The target was a VOC domain-containing protein from Sphingomonadaceae, and the sequence shown may be one domain of it. The VOC (vicinal oxygen chelate) superfamily includes many metal-dependent enzymes. The binder was a nanobody, numbered sequentially along the chain rather than by an antibody scheme. The structures and the effects described all come from computation, not measurement, and real binding may differ.

Target sequence: MARYGALLGLSNWKRMDTDYVGRYRDSQGRIANRNAFAPWGAIHLEMIEPGVGDGNAKEWLRTRGEGIFHVGVATDDVRDRPLEADVIFEVLSQRQPDGSTAIVHLDTVTALGFFVELTWRPMAQRLDDWVRSAID
Starting nanobody: QVQLVESGGGLVQPGGSLRLSCVDSRSDDDFDNSNWYRQAPGKERELVAALVSGEPPYYADSVKGRFTISRDNAKNTVYLQMRDLKPEDTAVYYCNLQTWFIVGEGPWGQGTQVTVSS

In silico complex, binder last:
Amino acid sequence: MARYGALLGLSNWKRMDTDYVGRYRDSQGRIANRNAFAPWGAIHLEMIEPGVGDGNAKEWLRTRGEGIFHVGVATDDVRDRPLEADVIFEVLSQRQPDGSTAIVHLDTVTALGFFVELTWRPMAQRLDDWVRSAID
Amino acid sequence: QVQLVESGGGLVQPGGSLRLSCVDSRSDDDFDNSNWYRQAPGKERELVAALVSGEPPYYADSVKGRFTISRDNAKNTVYLQMRDLKPEDTAVYYCNLQTWFIVGEGPWGQGTQVTVSS
């Protein structure tokens, strides 16, 4: 956290611990992580410390170590996927209004070098607003 | 007015059963993402069971086959049916009805104590 903050000039970190039901590949399970967020120009940086449960973040850390493993893209509908990649990870506890999953990771590492996270835009906007707010 | 009220706990012998209830008195919630957590003394809060919209219920490995989560939308109540209770199930049980994001964010009620001892 401090290394990336110092290198990138980031100083306004907020912490959020997550605890949710996810699906990694085809297996449902509890996912509990410790996260930190900082504003970074027009986007934000999310630092993830994987904890309980299996997911692509934990597997990445085990096999590749620390680094940028995913890039987030806000979308009006997570099911509207212009990339030809399968879903590898779902945050099942977060739903779009029609009941479908609101946050997924696409299996894009071979093609792009990282996972693409698709997030339903109102949730992505609410998170970014929180990251940039003065209220912790 | 009460936001979240857990009830149904008590003292029970090993092998016994209890049914916990969680009533949300807020009139505008009909979320299908309902959770039961528990916290034993000196331990971190753990997710025990969850109803996730469009998905099979989630259960922690330690309670699979013994606990059943359900919801009665007409009563705005989430239940946790606990069967074959064991001493390690002793904890304060909390319900949480997640509303907007992936967090163990409150509000949390006072919880309901379950004690399993001979």
């Amino acid at each position: 956290m401090a290394r990336y903050g110092a290198l990138l000039g980031l100083s306004n970190w907020k912490r959020m611990d997550t605890d949710y039901v996810g699906r990694y590949r085809d297996s449902q399970g509890r996912i509990a992580n410790r996260n930190a967020f900082a504003p970074w120009g027009a986007i934000h940086l999310e630092m993830i410390e994987p904890g309980v449960g299996d997911g692509n973040a934990k597997e990445w850390l085990r096999t590749r170590g620390e680094g940028i493993f995913h890039v987030g893209v806000a979308t009006d509908d997570v099911r509207d996927r212009p990339l030809e990649a399968d879903v590898i990870f779902e945050v099942l506890s977060q739903r779009q209004p029609d009941g479908s999953t609101a946050i997924v990771h696409l299996d894009t590492v071979t093609a792009l070098g990282f996972f693409v996270e698709l997030t339903w835009r109102p949730m992505a906007q609410r998170l970014d607003d929180w990251v940039r707010s003065a209220i912790d | 007015q009460v936001q979240l009220v857990e009830s149904g706990g008590g003292l029970v012998q090993p092998g016994g059963s209890l049914r916990l209830s969680c009533v949300d008195s807020r009139s505008d919630d009909d979320f299908d993402n309902s959770n039961w957590y528990r916290q034993a003394p000196g331990k971190e809060r753990e997710l025990v069971a969850a109803l996730v919209s469009g998905e099979p219920p989630y259960y922690a490995d330690s309670v699979k086959g013994r606990f059943t989560i359900s919801r009665d939308n007409a009563k705005n109540t989430v239940y946790l049916q606990m069967r074959d209770l064991k001493p390690e199930d002793t904890a304060v049980y909390y319900c949480n009805l997640q509303t907007w994001f992936i967090v163990g964010e409150g509000p949390w009620g006072q919880g309901t104590q379950v004690t399993v001892s001979s």

The site combined three surfaces of the target: strands carrying M16 to V21, R23 and Q28 to R30; a loop from L92 to P97; and a helical stretch with P122, M123, R126, L127 and W130. It was chemically mixed, with acidic D17 and D19, basic R23, R30, R95 and R126, and nonpolar patches between them. In the starting model, the binder's CDR2 lay over V21, R23 and L92, CDR1 met S93, and CDR3 reached towards M16, Q94 and the helices.

## Design 1: positions 50, 53 and 101

Three replacements were made in the starting nanobody: A to P at position 50, S to T at position 53 and F to Y at position 101. A50 had only grazed the target's V21. S53 gave a backbone hydrogen bond to R95, and F101 sat against M16 and L127 while its backbone bonded to Q94.

Predicted affinity was much lower, and the starting nanobody remained the current lead. The model found no binding arrangement it could trust, so the new contacts could not be read and no one replacement could be blamed.

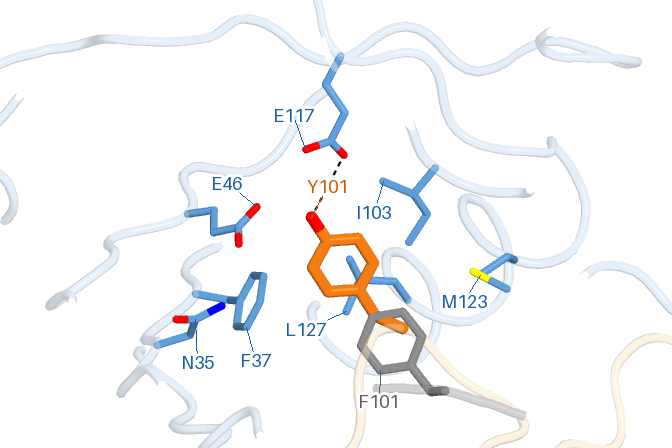
Close-up of F101Y, with the old side chain in gray, the new one in orange and target residues including M123 and L127 in blue. In every panel, a dashed line is a polar contact in that particular model; only those that persist from model to model count as bonds in the text.

## Design 2: positions 58, 100 and 101

This design combined Y to N at position 58, W to M at position 100 and F to S at position 101. Y58 had covered V21, G29 and R30 of the target, W100 had rested on R126, and F101 had the contacts described above.

The combination was predicted to be deleterious, and the lead was kept. The binder shifted: N58 now met D98 and G99, M100 held nothing steadily, and S101 made only slight contact with M16 and L127. N33 and N35 gained hydrogen bonds in the loop, but Y37 and L47 lost their packing on D19 and R30. The loss of aromatic surface at three positions at once probably contributed.

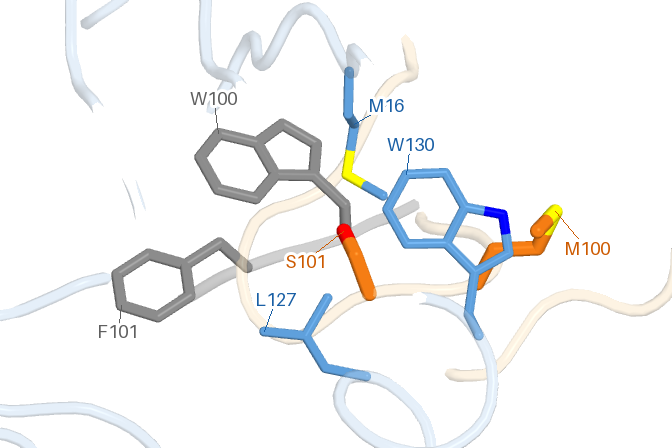
Close-up of W100M and F101S, with the old binder laid onto the new pose, near M16, L127 and W130 of the target.

## Design 3: position 98

Q98, in CDR3, had brushed against the target's Q94. The replacement was Q to Y.

It was predicted to be neutral, and the lead stayed as it was. Y98 touched Q94 no more firmly than Q98 had. The pose moved, giving E55 a salt bridge with R95 but costing I102 its packing on T18 and Q94; these changes may have offset each other.

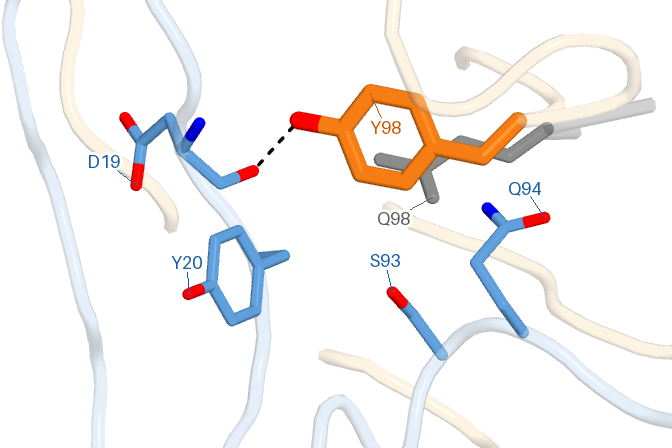
Close-up of Q98Y near D19, Y20, S93 and Q94 of the target.

## Design 4: positions 98 and 102

Here Q became K at position 98 and I became A at position 102. Q98 had its slight contact with Q94, while I102 packed against T18, Y20, V91 and Q94.

The calculation favored neither version, so the lead did not change. K98 came only loosely near D19. A102 kept Y20 and gained a backbone-to-backbone hydrogen bond with D19, which may have compensated for its smaller nonpolar surface.

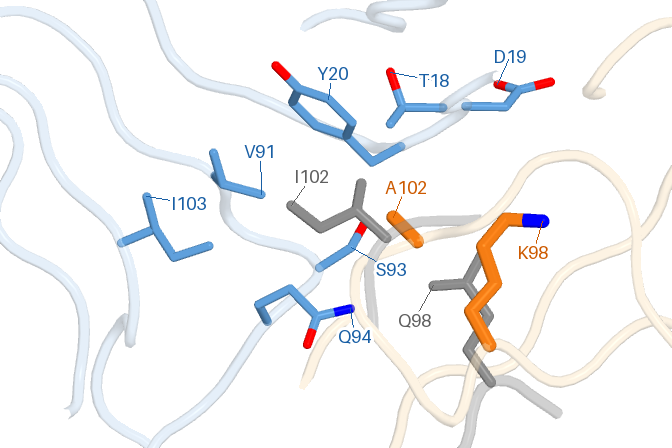
Close-up of I102A and Q98K near T18, D19, Y20, V91 and Q94 of the target.

## Design 5: positions 102, 103 and 104

Three neighbors in CDR3 were replaced: I to T at position 102, V to P at position 103 and G to I at position 104. I102 had its four packing partners, V103 lay on M16, and G104 made slight contact with D17 and D19.

Predicted affinity was essentially unchanged, and the lead was retained. T102 kept only a light touch on M16, P103 still packed there, and I104 settled against D17 and D19. The larger side chain at 104 may have made up for contact lost at 102.

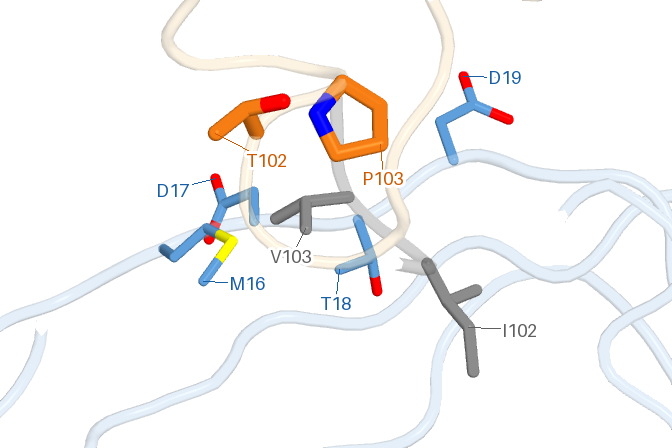
Close-up of I102T and V103P, with the old binder laid onto the new pose, near M16, D17, T18 and D19 of the target.

## Design 6: position 52

V52, in CDR2, had packed on V21 and L92 of the target. It was replaced by I.

Predicted affinity was higher, and this design became the current lead. I52 kept both partners and added R95, although I102 lost its packing on Q94. The likely reason is the slightly larger nonpolar side chain beside V21 and L92.

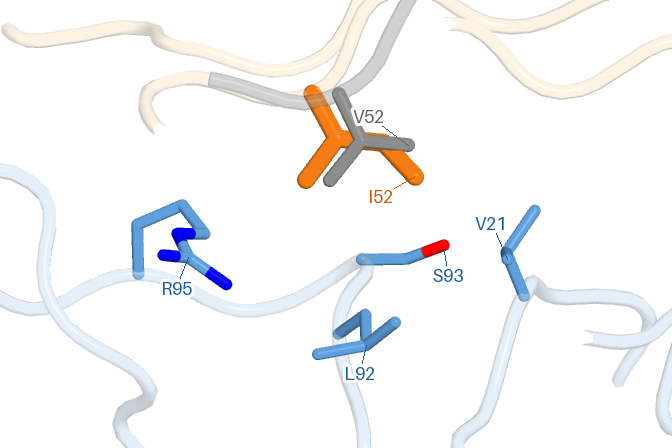
Close-up of V52I near V21, L92, S93 and R95 of the target.

## Design 7: positions 98, 103 and 105

The replacements were Q to R at position 98, V to I at position 103 and E to N at position 105. In the current lead, none of the three old residues held a steady contact with the target.

Together they were computed to be favorable, and the design became the new lead. R98 hydrogen-bonded to the backbone of D19 and packed on S93 and Q94. I103 reached M16, R126, L127 and W130, while N105 packed on T18 and bonded to the backbone of D19. Exchanging a negative charge for a neutral side chain, and adding a positive one, plausibly suited a surface with D17 and D19, but the three effects were not separated.

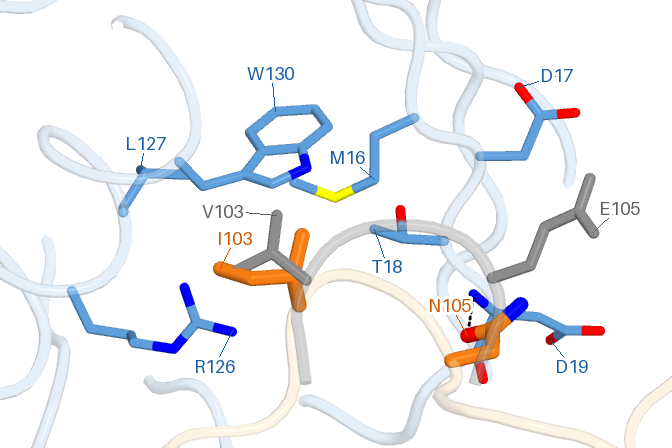
Close-up of V103I and E105N near D17, T18, D19, R126, L127 and W130 of the target.

## Design 8: position 58

Y58 packed on V21 and R30 of the target in the current lead. The replacement was Y to V.

This was strongly disfavored by the calculation, and the lead stood. V58 still packed on V21 but lost R30, and the backbone hydrogen bonds from P56 and W100 to Q28 and Q94 disappeared. V is smaller and lacks the aromatic ring, so it probably covered too little of this strand surface.

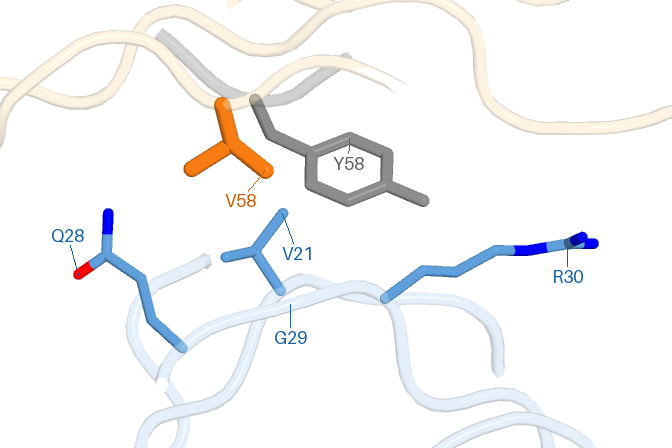
Close-up of Y58V near V21, Q28, G29 and R30 of the target.

## Design 9: position 33

N33, in CDR1, packed on S93 of the target, and its side chain hydrogen-bonded to that residue's backbone. It was replaced by Y.

Predicted affinity was much lower, and the lead was unchanged. Y33 packed on V21 and S93 without the hydrogen bond, and the backbone bonds from W100 and I102 to Q94 were lost as well. The larger side chain probably fitted poorly here.

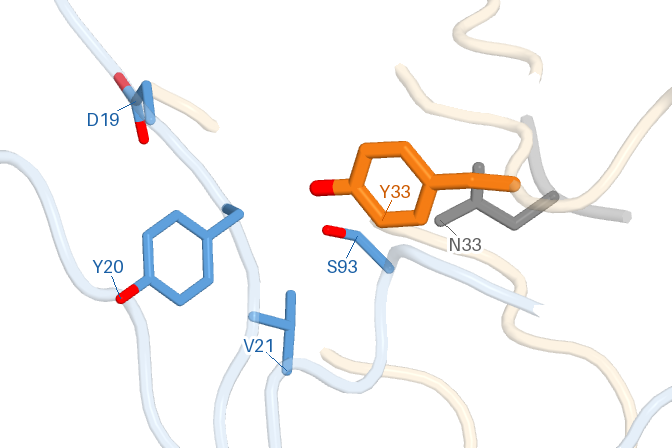
Close-up of N33Y near D19, Y20, V21 and S93 of the target.

## Design 10: position 101

In the current lead, F101 packed on R126 of the target and its backbone hydrogen-bonded to the same residue. The replacement was F to G.

It was predicted to be deleterious, so the lead was kept. G101 made only slight contact with M123 and R126, and neighboring W100 lost P122 and M123. Without a side chain, G could not supply the aromatic surface that had covered R126.

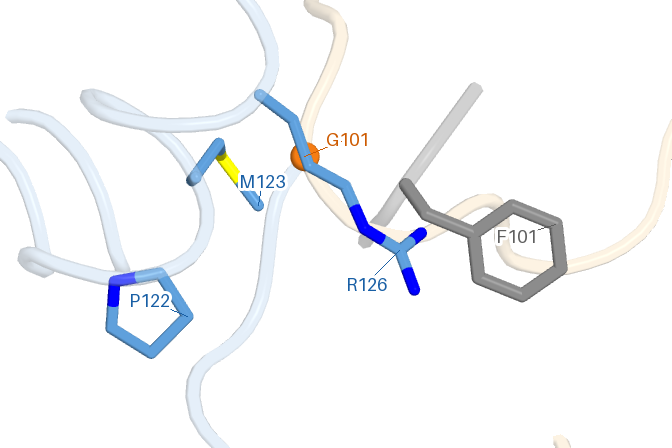
Close-up of F101G near P122, M123 and R126 of the target.

## Design 11: positions 55, 56 and 105

This design carried E to P at position 55, P to M at position 56 and N to I at position 105. E55 formed salt bridges with R23 and R95 and packed on L92. P56 gave a backbone hydrogen bond to Q28, and N105 packed on T18 and bonded to the backbone of D19.

The combination was computed to be highly unfavorable and was not carried forward. The model again offered no reliable arrangement from which to read contacts. Removing the negative charge of E55 opposite two arginines may have hurt, but the design did not isolate it.

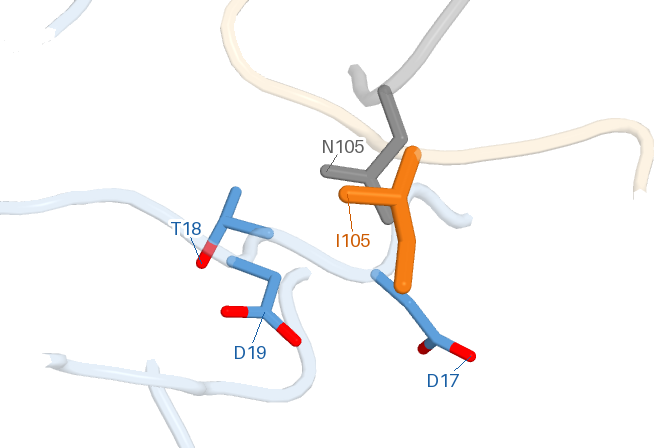
Close-up of N105I near D17, T18 and D19 of the target.

## Design 12: positions 32 and 101

D was replaced by S at position 32 and F by L at position 101. D32 packed on R95 of the target and hydrogen-bonded to its backbone; F101 had its packing and backbone bond at R126.

Predicted affinity was lower, and the lead remained in place. S32 held no steady contact, while L101 still packed on R126 but lost the backbone bond. Losing a negative charge beside R95 may have mattered, though the share of each replacement is unknown.

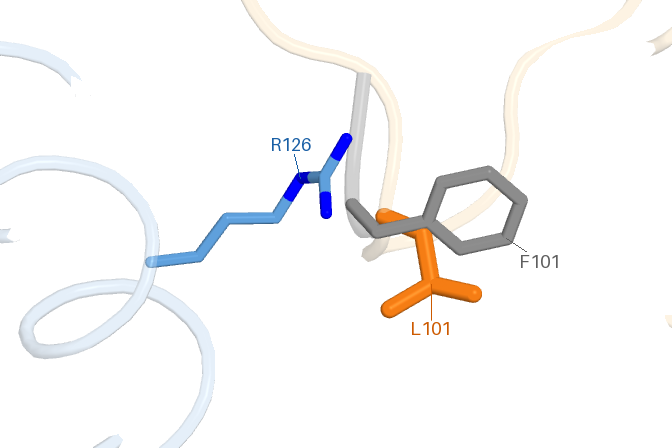
Close-up of F101L near R126 of the target.

## Design 13: positions 52, 53 and 101

I became T at position 52, S became G at position 53 and F became W at position 101. I52 packed on V21 and L92, S53 grazed R95, and F101 contacted R126.

The set was predicted to be neutral, and the lead did not change. T52 moved to R95, G53 still grazed it, and W101 kept the backbone bond to R126 but not the packing. Y37 gained a hydrogen bond to D19, while W100 lost its bond to Q94. These contacts do not clearly explain the even result.

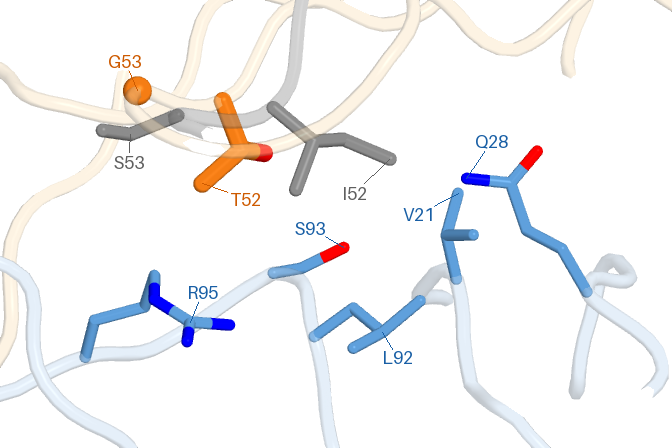
Close-up of I52T and S53G near V21, Q28, L92, S93 and R95 of the target.

## Design 14: positions 98 and 104

R was replaced by Y at position 98 and G by Y at position 104. R98 bonded to the backbone of D19 and packed on S93 and Q94; G104 lightly touched M16, D17 and T18.

The pair was disfavored by the calculation, and the lead was retained. Y98 had no steady contact, although Y104 packed on D17. Losing the positive charge near D19 is a plausible contributor, but the change at 104 came with it.

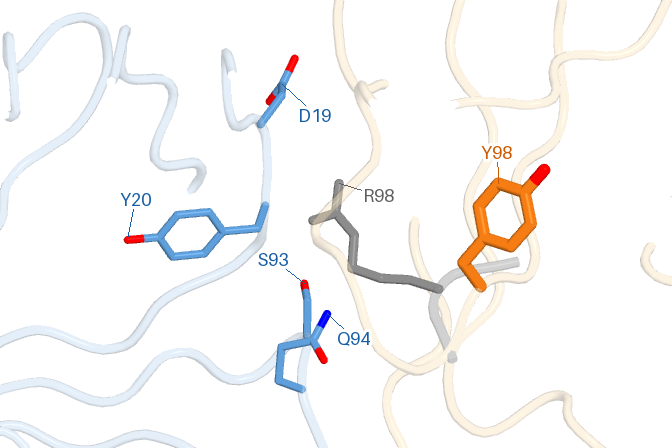
Close-up of R98Y near D19, Y20, S93 and Q94 of the target.

## Design 15: position 52

I52 again started from its packing on V21 and L92 of the target. This time the replacement was F.

Predicted affinity was lower, and the lead stayed. F52 kept both partners and added R95, yet Y37 lost its bond to the backbone of D19, and W100 lost its bond to Q94 and its packing on P97. The bulkier ring may have disturbed the surrounding fit.

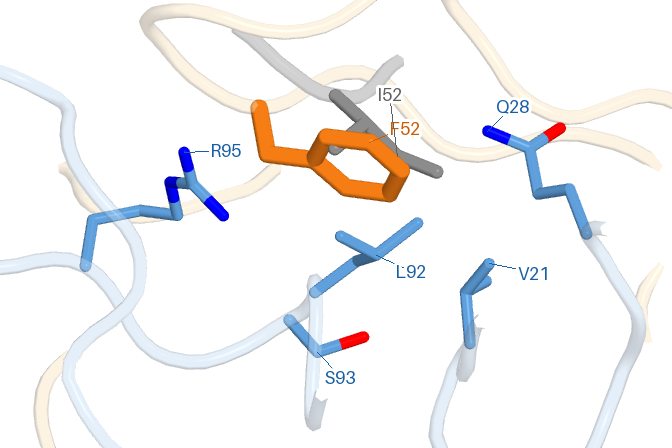
Close-up of I52F near V21, Q28, L92, S93 and R95 of the target.

## Design 16: position 104

G104 made light contact with M16, D17 and T18 of the target. It was replaced by P.

The replacement was computed to be unfavorable, leaving the lead as it was. P104 held nothing steadily, R98 lost its hydrogen bond to D19, and W100 moved off P97 and M123. P is much more rigid than G, which may have disfavored the loop shape needed here.

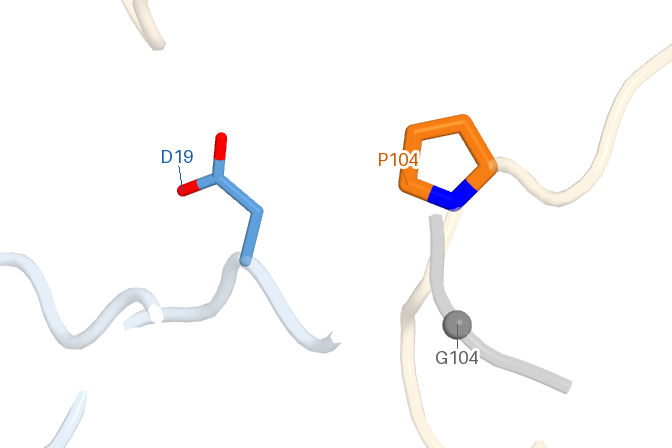
Close-up of G104P, with the old binder laid onto the new pose, near D19 of the target.

## Design 17: positions 31 and 33

F was replaced by Y at position 31 and N by S at position 33. F31 had no steady contact with the target, while N33 packed on S93 and bonded to its backbone.

Predicted affinity was higher, and this design became the lead. Y31 still touched nothing steadily, and S33 kept both of N33's interactions. D32 additionally packed on Q94, while I103 lost M16. The contacts do not fully explain the gain, nor do they separate the two replacements.

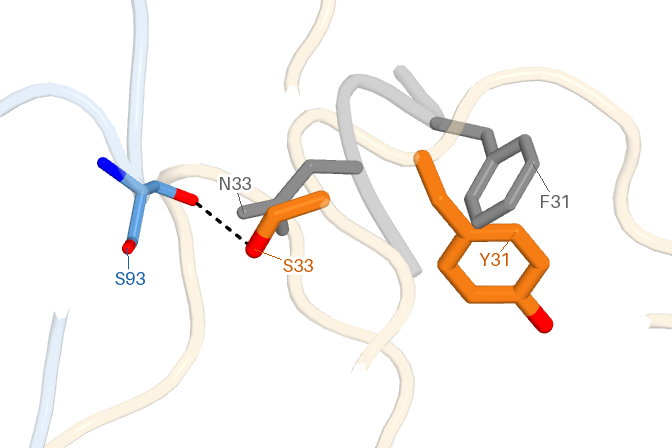
Close-up of N33S and F31Y near S93 of the target.

## The best design

Design 17 was the overall best, with a predicted affinity far higher than that of the starting nanobody. It carried F31Y, N33S, V52I, Q98R, V103I and E105N.

Final nanobody: QVQLVESGGGLVQPGGSLRLSCVDSRSDDDYDSSNWYRQAPGKERELVAALISGEPPYYADSVKGRFTISRDNAKNTVYLQMRDLKPEDTAVYYCNLRTWFIIGNGPWGQGTQVTVSS

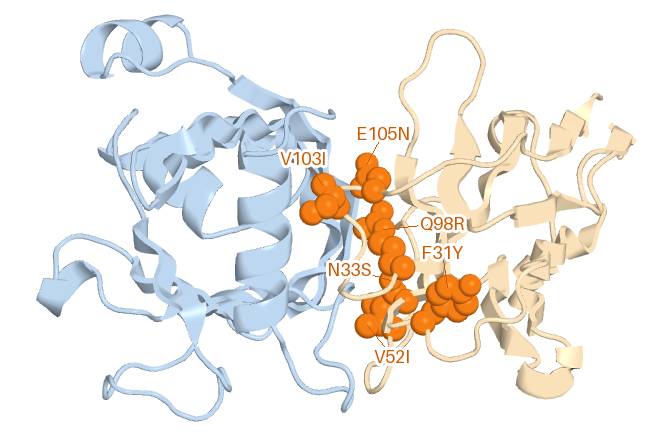
The whole final complex, with the target in pale blue, the binder in pale orange and the side chains that differ from the start as orange spheres.

## What this target wants from a binder

The predictions favored a broad aromatic side chain at 58, over V21, G29 and R30; V alone cost much there. At 52 they favored a mid-sized nonpolar residue against V21 and L92: I improved on V, F was worse, and T was tolerated only alongside other changes. At 33 they favored a small polar residue that can bond to the backbone of S93, and large Y was to be avoided.

In CDR3, F101 was worth keeping by R126. G alone was worse, and W was neutral in company. W100 lay among P97, W120, P122 and M123 in the final model, but it was replaced only in a losing combination, so its own weight is uncertain. G104 was best not replaced by P. R98, I103 and N105 arrived together, so they are best kept as a set, with R98 and N105 both bonding to the backbone of D19. Position 102 appeared more forgiving, though A and T were tried there only in combinations.

Negative charge seemed well placed at 55, facing R23, and at 32, beside R95. Both were lost only in combinations that fared worse, so this advice is cautious. Overall, the predictions favored aromatic and nonpolar cover for the exposed strands and helices, acidic side chains near the arginines, and neutral or basic ones near D17 and D19.